The target is Occlusion protein.

Target sequence: MKNIIRAIKKLFGKYESGYEYWVYFNEIIIQPEFEKTLPRKIKFSQKMDYYLKHGEFQSPIILNRDFVLVDGYTSYLIAQKCHIDKVSVCFEK

Starting nanobody, numbered sequentially rather than by an antibody scheme: QVQLVESGGGLVQAGGSLRLSCAASGSTSSILVTGWYRQAPGKQRDFLAVITSTGSTSYADSVKGRFTISRDNAKNTAYLQMNSLKVEDTAVYYCAADTRGRVLFEYWGQGTQVTVSS

All structures and binding outcomes here are computed predictions, not experimental measurements.

## Trial 1: Position 56

In the binder's CDR2, S56 hydrogen-bonds to target D49 and rests against target L52. What does S56→L do?

Result: The edit is predicted to be strongly advantageous and gives the new running best. L56 gives up the hydrogen bond but lies against target D49, L52 and K53. Covering the nonpolar parts of this helix is probably worth more than serine's polar contact.

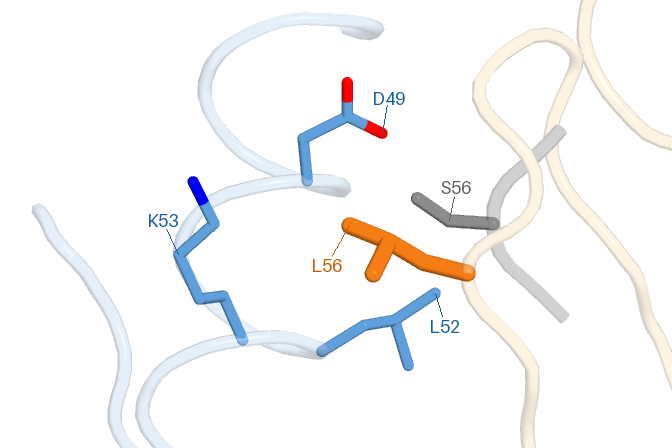
S56→L beside target D49, L52 and K53, with the old side chain gray, the new one orange and target residues blue. In every panel, a dashed line is a polar contact in that particular model; the text follows the consensus of the predictions, so the two can differ.

## Trial 2: Position 33

In the running best, V33 of CDR1 touches target F44, M48 and K81. How does V33→L fare?

Result: It is far inferior by the score, so valine stays. Leucine meets the same residues, but binder T52 loses target M48 and binder L104 loses target Q80 and K81. The cost may come from shifts in the surrounding interface, since the local contacts do not explain it.

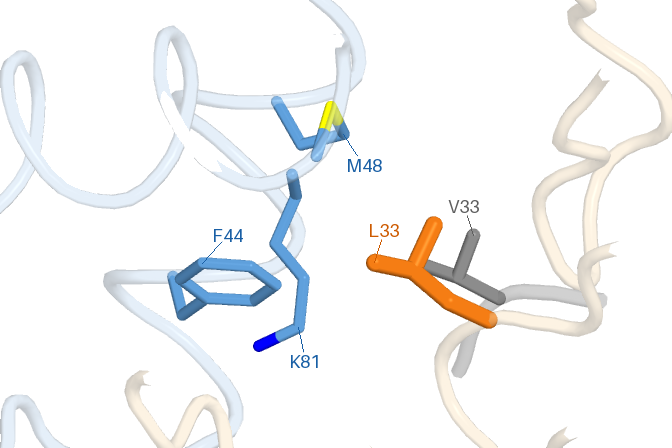
V33→L with target F44, M48 and K81.

## Trial 3: Position 105

The ring of F105, in CDR3, lies against target K81. What happens when F105→Y adds a hydroxyl?

Result: The change is predicted to be damaging and is dropped. Tyrosine still touches target K81 but adds no hydrogen bond, while binder L104 loses target Q80 and K81. In this setting, the hydroxyl may disturb the loop without finding a partner.

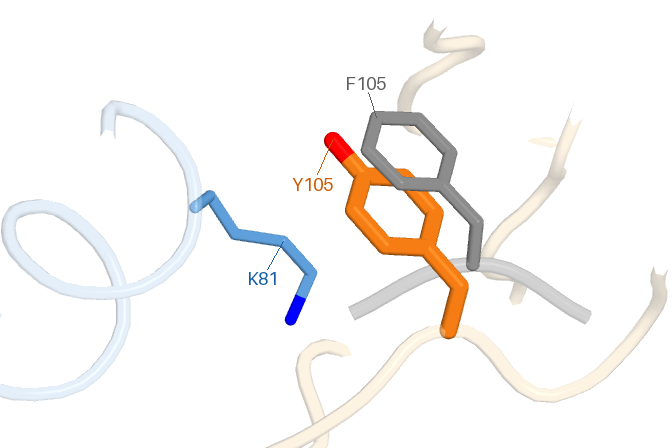
F105→Y next to target K81.

## Trial 4: Position 57

T57 in CDR2 only grazes target L52. What is the effect of T57→A?

Result: Alanine is predicted to be tolerated, with no clear change, and the running best keeps threonine. A57 is just as marginal a contact, which suggests that threonine's hydroxyl and methyl add little to the interface.

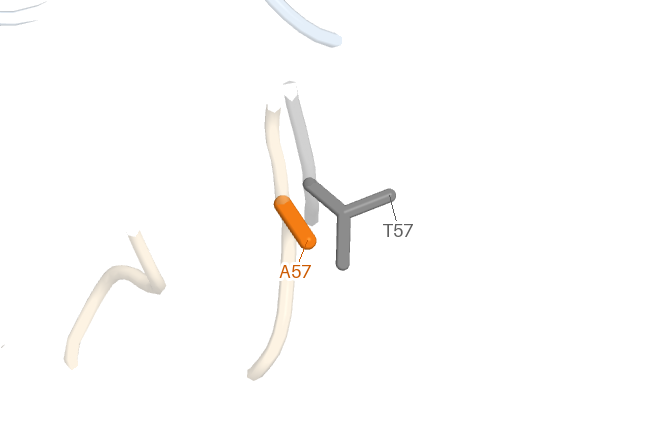
T57→A, with no target residue near enough to draw.

## Trial 5: Positions 56, 99, 100 and 105

Binder L56 covers target D49, L52 and K53. In CDR3, T99 brushes target K41, R100 has no consistent partner, and F105 meets target K81. How do L56→T, T99→S, R100→Y and F105→P perform together?

Result: The set is far inferior by the score and is discarded. No reliable bound arrangement emerges. Losing leucine's nonpolar surface or constraining CDR3 with proline could be responsible, but no single edit can be blamed.

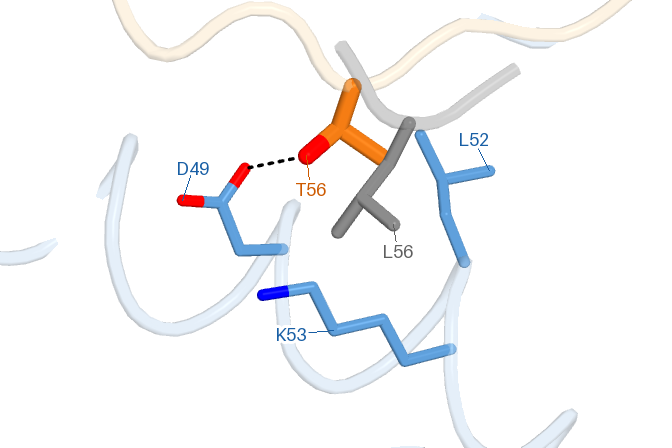
L56→T with target D49, L52 and K53.

## Trial 6: Position 56

L56→I changes only the branching of the CDR2 side chain that lies on target D49, L52 and K53. What follows?

Result: The swap is predicted to be severely damaging, and leucine remains. The binder cannot be placed with confidence, so there are no new contacts to read. Isoleucine, like threonine, branches next to the backbone, and the site may need leucine's shape as well as its hydrophobicity.

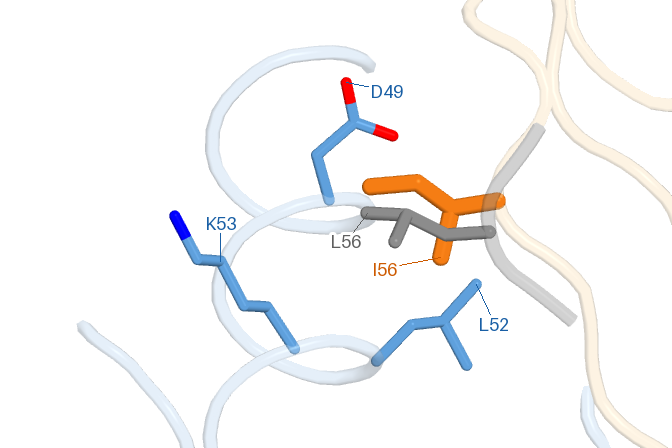
L56→I with target D49, L52 and K53.

## Trial 7: Positions 52, 54, 100 and 105

In CDR2, T52 and T54 hydrogen-bond to target D49, and T52 also touches target M48. In CDR3, R100 lacks a stable contact and F105 rests on target K81. What comes of combining T52→S, T54→S, R100→L and F105→Y?

Result: Superior by the score, this variant becomes the running best. Both serines keep the bonds to target D49, L100 settles against target P39, K41 and F44, and Y105 adds a hydrogen bond to the backbone of target K81. The new nonpolar contact plausibly helps, though this trial cannot divide the credit. F105→Y was unfavorable alone, so it either behaves differently here or is outweighed.

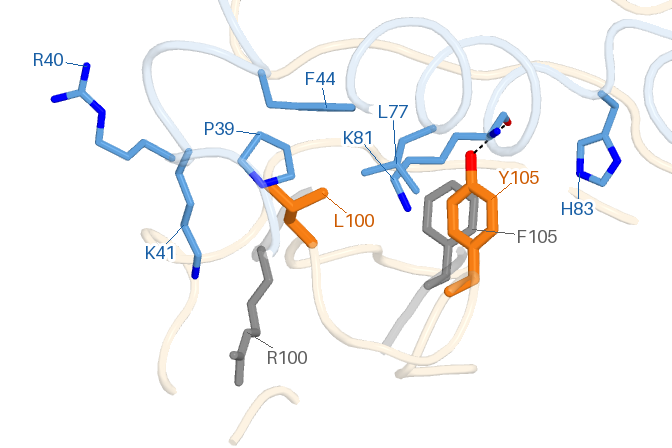
R100→L and F105→Y among target residues including P39, K41, F44 and K81.

## Trial 8: Positions 52, 98, 101 and 105

Binder S52 hydrogen-bonds to target D49. In CDR3, D98 forms a salt bridge with target K81, Y105 bonds to that lysine's backbone, and G101 skims target L38. What do S52→T, D98→V, G101→Y and Y105→K do?

Result: Together they are predicted to be highly damaging, and none is kept. The complex has no dependable predicted structure. Removing a negative charge and adding a positive one near target K81 is a plausible cause, although the other edits may contribute.

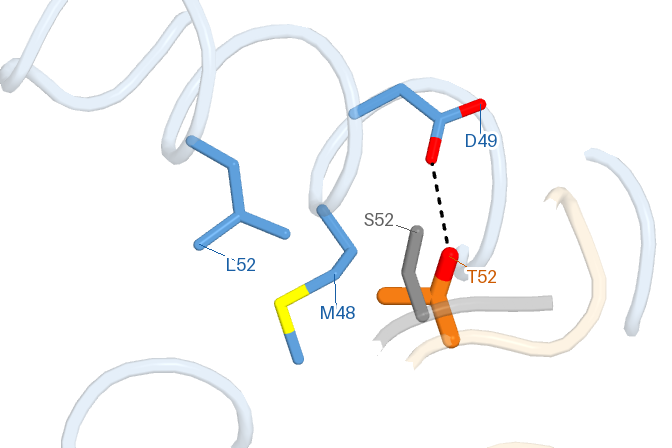
S52→T near target M48, D49 and L52.

## Trial 9: Positions 98, 101, 102 and 105

R102 in CDR3 hydrogen-bonds to the backbone of target E35 and K36. Binder D98 and Y105 hold target K81, and binder G101 just reaches target L38. How does a variant with D98→L, G101→D, R102→L and Y105→R compare?

Result: By the score it is far inferior, leaving the running best unchanged. Its position on the target is uncertain. The edits replace several side chains that made polar bonds, which probably matters, but their effects cannot be separated.

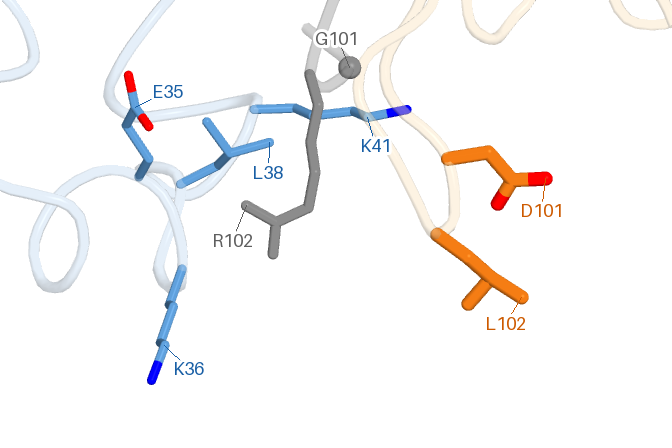
R102→L and G101→D laid onto the earlier design's pose, with target E35, K36, L38 and K41.

## Trial 10: Position 104

L104 in CDR3 sits against target Q80 and K81. What happens with the polar replacement L104→N?

Result: The two designs are about level by the score, and leucine is retained. N104 hardly reaches target K81, but binder V103 picks up target L77 and Q80, and binder R102 gains a backbone hydrogen bond to target K81. These neighbors may make up for the lost contact.

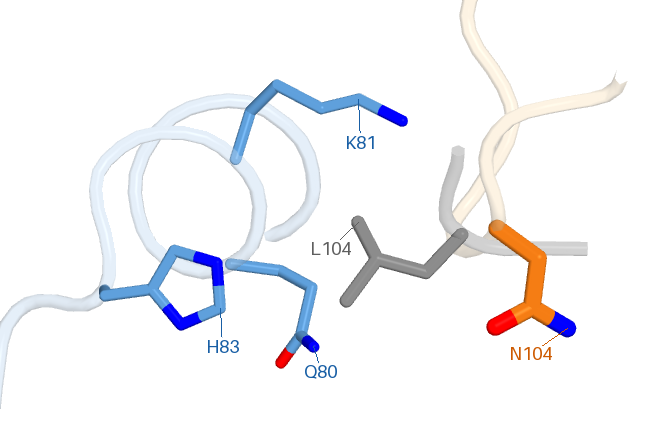
L104→N with target Q80, K81 and H83.

## Trial 11: Position 57

Binder T57 makes only glancing contact with target L52. How does T57→R, which brings a long, charged side chain, turn out?

Result: Arginine is predicted to be damaging and is not adopted. It still only grazes target L52, while binder V50 gains target M48 and binder L104 loses target Q80. These changes offer no clear explanation.

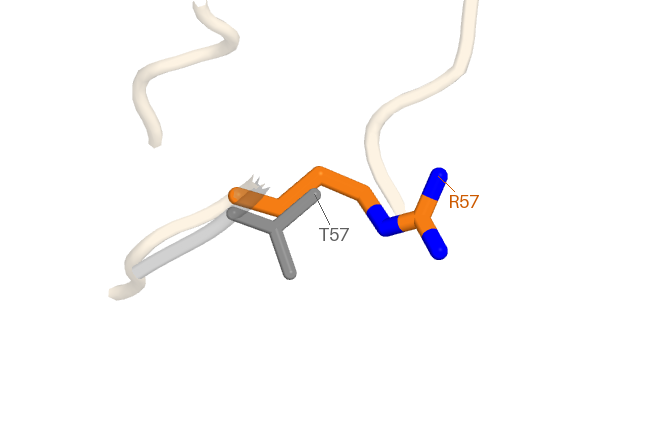
T57→R, with no target residue close enough to show.

## Trial 12: Position 33

V33 in CDR1 now touches target F44 and M48. What does V33→L do in the present running best?

Result: This time it is predicted to be advantageous, and it is carried forward. L33 keeps both contacts and adds target K81, while binder framework residue F47 regains target C82. The same edit was strongly unfavorable in trial 2, so its value depends on the edits from trial 7. Perhaps the smaller serine at binder position 52 leaves room near target M48.

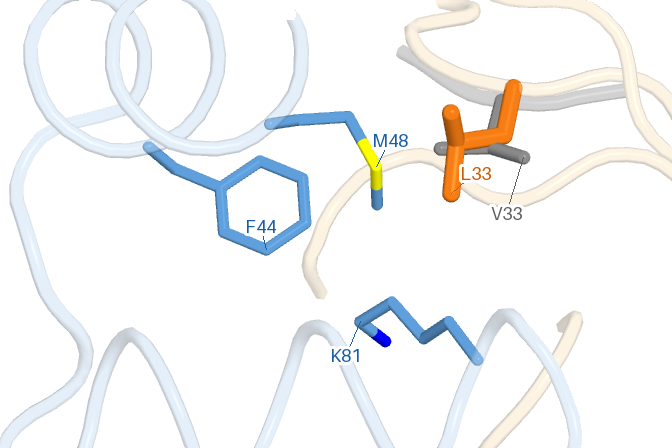
V33→L beside target F44, M48 and K81.

## Trial 13: Position 101

G101 in CDR3 has only a faint contact with target L38. What is the effect of adding a side chain through G101→H?

Result: Histidine is predicted to be tolerated, without a clear gain, so glycine stays. The contact with target L38 remains faint and nothing else shifts, suggesting that the ring points mostly into solvent.

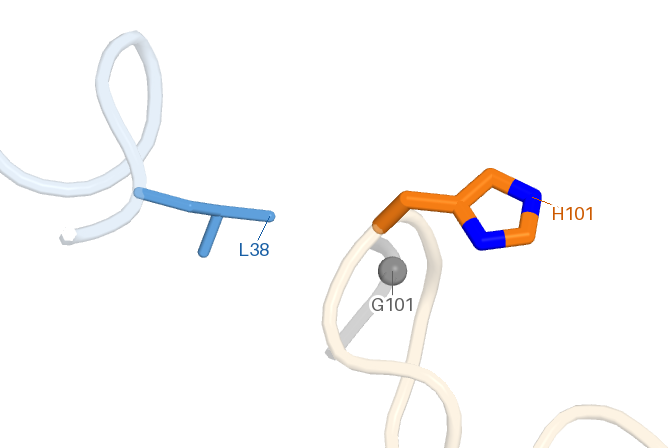
G101→H near target L38.

## Trial 14: Position 33

Binder L33 nestles against target F44, M48 and K81. How does the aromatic replacement L33→F fare?

Result: It is neither superior nor inferior by the score, and leucine is kept. F33 holds the same partners and also reaches target S45. However, binder L32 loses target F44, and binder S52 and S54 lose their bonds to target D49. The gains and losses appear to cancel.

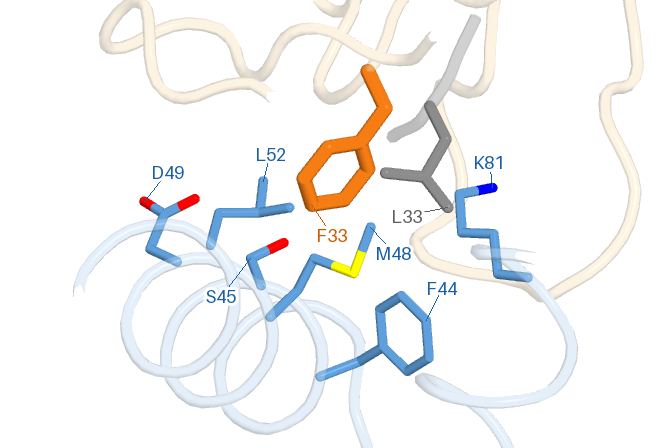
L33→F among target F44, S45, M48, D49, L52 and K81.

## Trial 15: Position 105

Y105 in CDR3 leans on target K81 and hydrogen-bonds to its backbone. What follows from Y105→R?

Result: The edit is predicted to be very damaging and is set aside. R105 finds no lasting contact with the target, although binder E106 forms a salt bridge with target K81. An aromatic ring can lie along a lysine's carbon chain, whereas arginine is probably repelled by its charge.

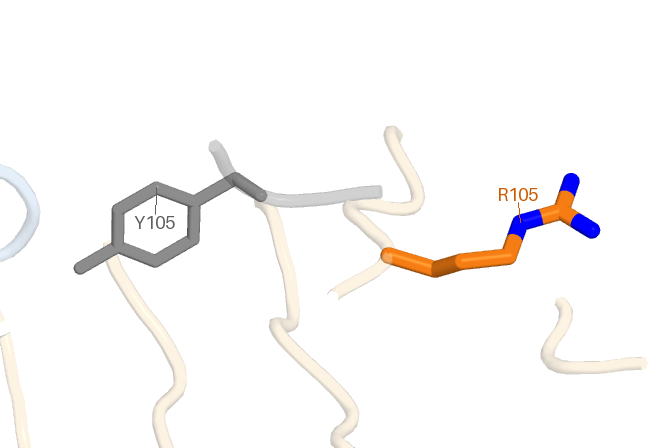
Y105→R with the old binder laid onto the new pose and no target residue near enough to draw.

## Trial 16: Position 104

Binder L104 contacts target Q80 and K81. What happens when L104→W enlarges this CDR3 side chain?

Result: Tryptophan is far inferior by the score, so the running best stands. W104 makes a backbone hydrogen bond to target K81 but loses leucine's side-chain contacts, and binder L100 comes away from target P39, K41 and F44. The bulky ring seems to displace other parts of the loop.

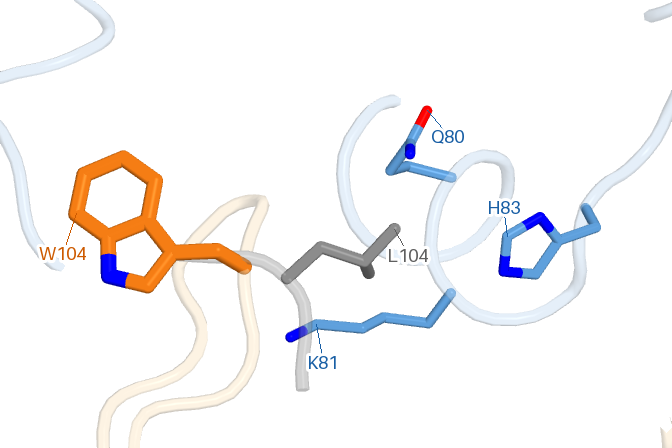
L104→W with target Q80, K81 and H83.

## Trial 17: Position 104

With binder L104 still against target Q80 and K81, how does L104→Q compare?

Result: Glutamine is predicted to be damaging and is not retained. It scarcely meets target K81, while binder L100 loses target P39 and K41 and binder L33 loses target F44. Asparagine was tolerated in an earlier design, so these knock-on losses are a likelier cause than polarity alone.

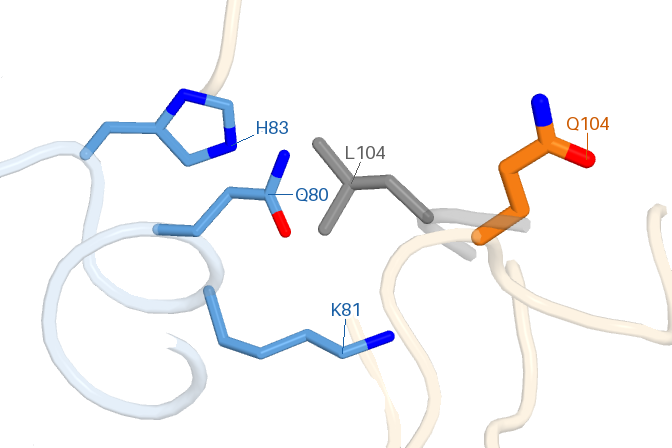
L104→Q beside target Q80, K81 and H83.

## Trial 18: Position 100

L100 in CDR3 covers target P39, K41 and F44. What does L100→R, a return to the starting residue, do?

Result: The variant is far inferior by the score, and leucine stays. R100 touches only target L38. Leucine probably suits the nonpolar proline and phenylalanine, while arginine brings positive charge close to target R40 and K41. This single edit supports a real contribution from L100 in trial 7.

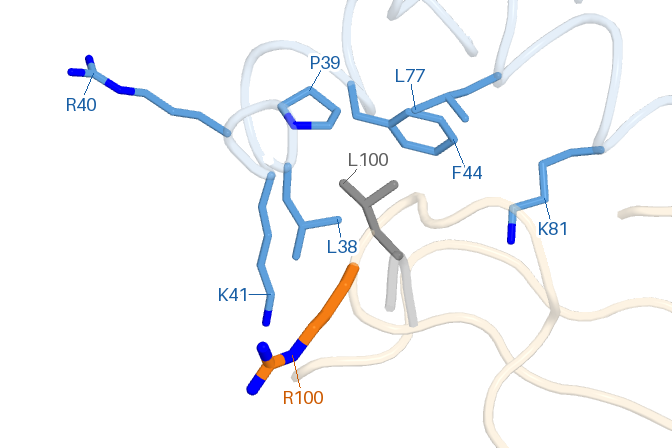
L100→R among target residues including L38, P39, R40, K41 and F44.

## Trial 19: Position 98

D98 in CDR3 lies against target K81 and forms a salt bridge with it. What is the outcome of D98→N, which is similar in shape but neutral?

Result: It is predicted to be strongly damaging, and aspartate is kept. N98 still touches target K81, but its salt bridge is gone, and a new one from binder E106 does not make up the difference. The negative charge appears to be needed at this particular position.

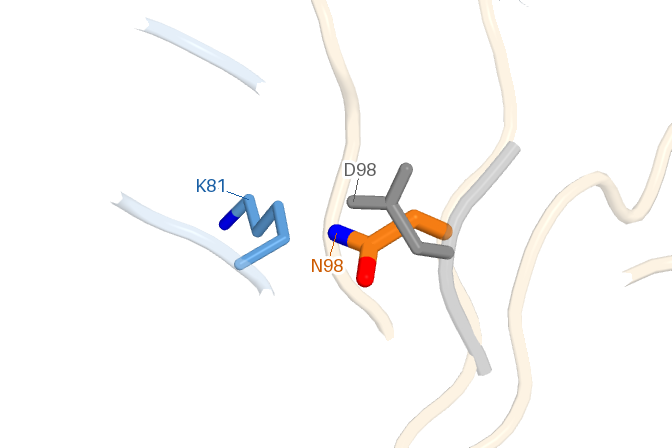
D98→N next to target K81.

## The overall best design

The design from trial 12 is the overall best, far superior to the start by the score and with a confidently predicted interface. It carries V33→L, T52→S, T54→S, S56→L, R100→L and F105→Y.

Final sequence: QVQLVESGGGLVQAGGSLRLSCAASGSTSSILLTGWYRQAPGKQRDFLAVISSSGLTSYADSVKGRFTISRDNAKNTAYLQMNSLKVEDTAVYYCAADTLGRVLYEYWGQGTQVTVSS

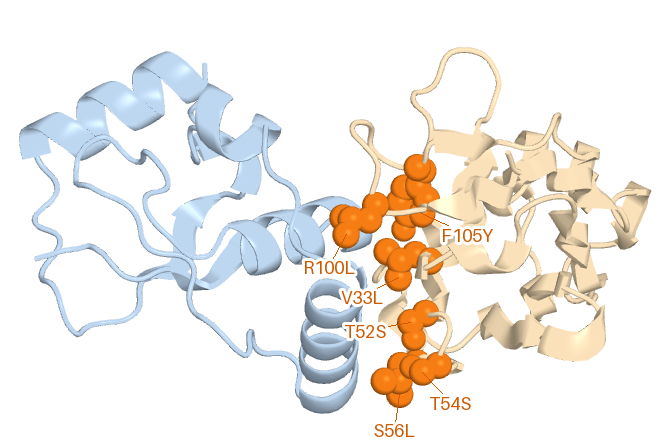
The whole final complex, with the target pale blue, the binder pale orange and side chains that differ from the start as orange spheres.

## What the predictions favor

The predictions favor leucine on the target's nonpolar surfaces: binder L56 against target L52 and its neighbors, and binder L100 against target P39, K41 and F44. Binder L33 suits target F44 and M48, though only alongside the accompanying CDR2 and CDR3 edits, where phenylalanine is also tolerated.

Around target K81, they favor a negative charge at binder position 98 and an aromatic ring at 105. Small hydroxyl side chains at binder positions 52 and 54 bond to target D49, and the unedited framework residues Y37 and F47 meet target H83. Binder positions 57 and 101 appear to contribute little directly.

The changes to avoid in the binder, by these predictions, are arginine at 57, 100 or 105, isoleucine at 56, loss of the charge at 98, and tryptophan or glutamine at 104, both of which seem to pull L100 off its patch.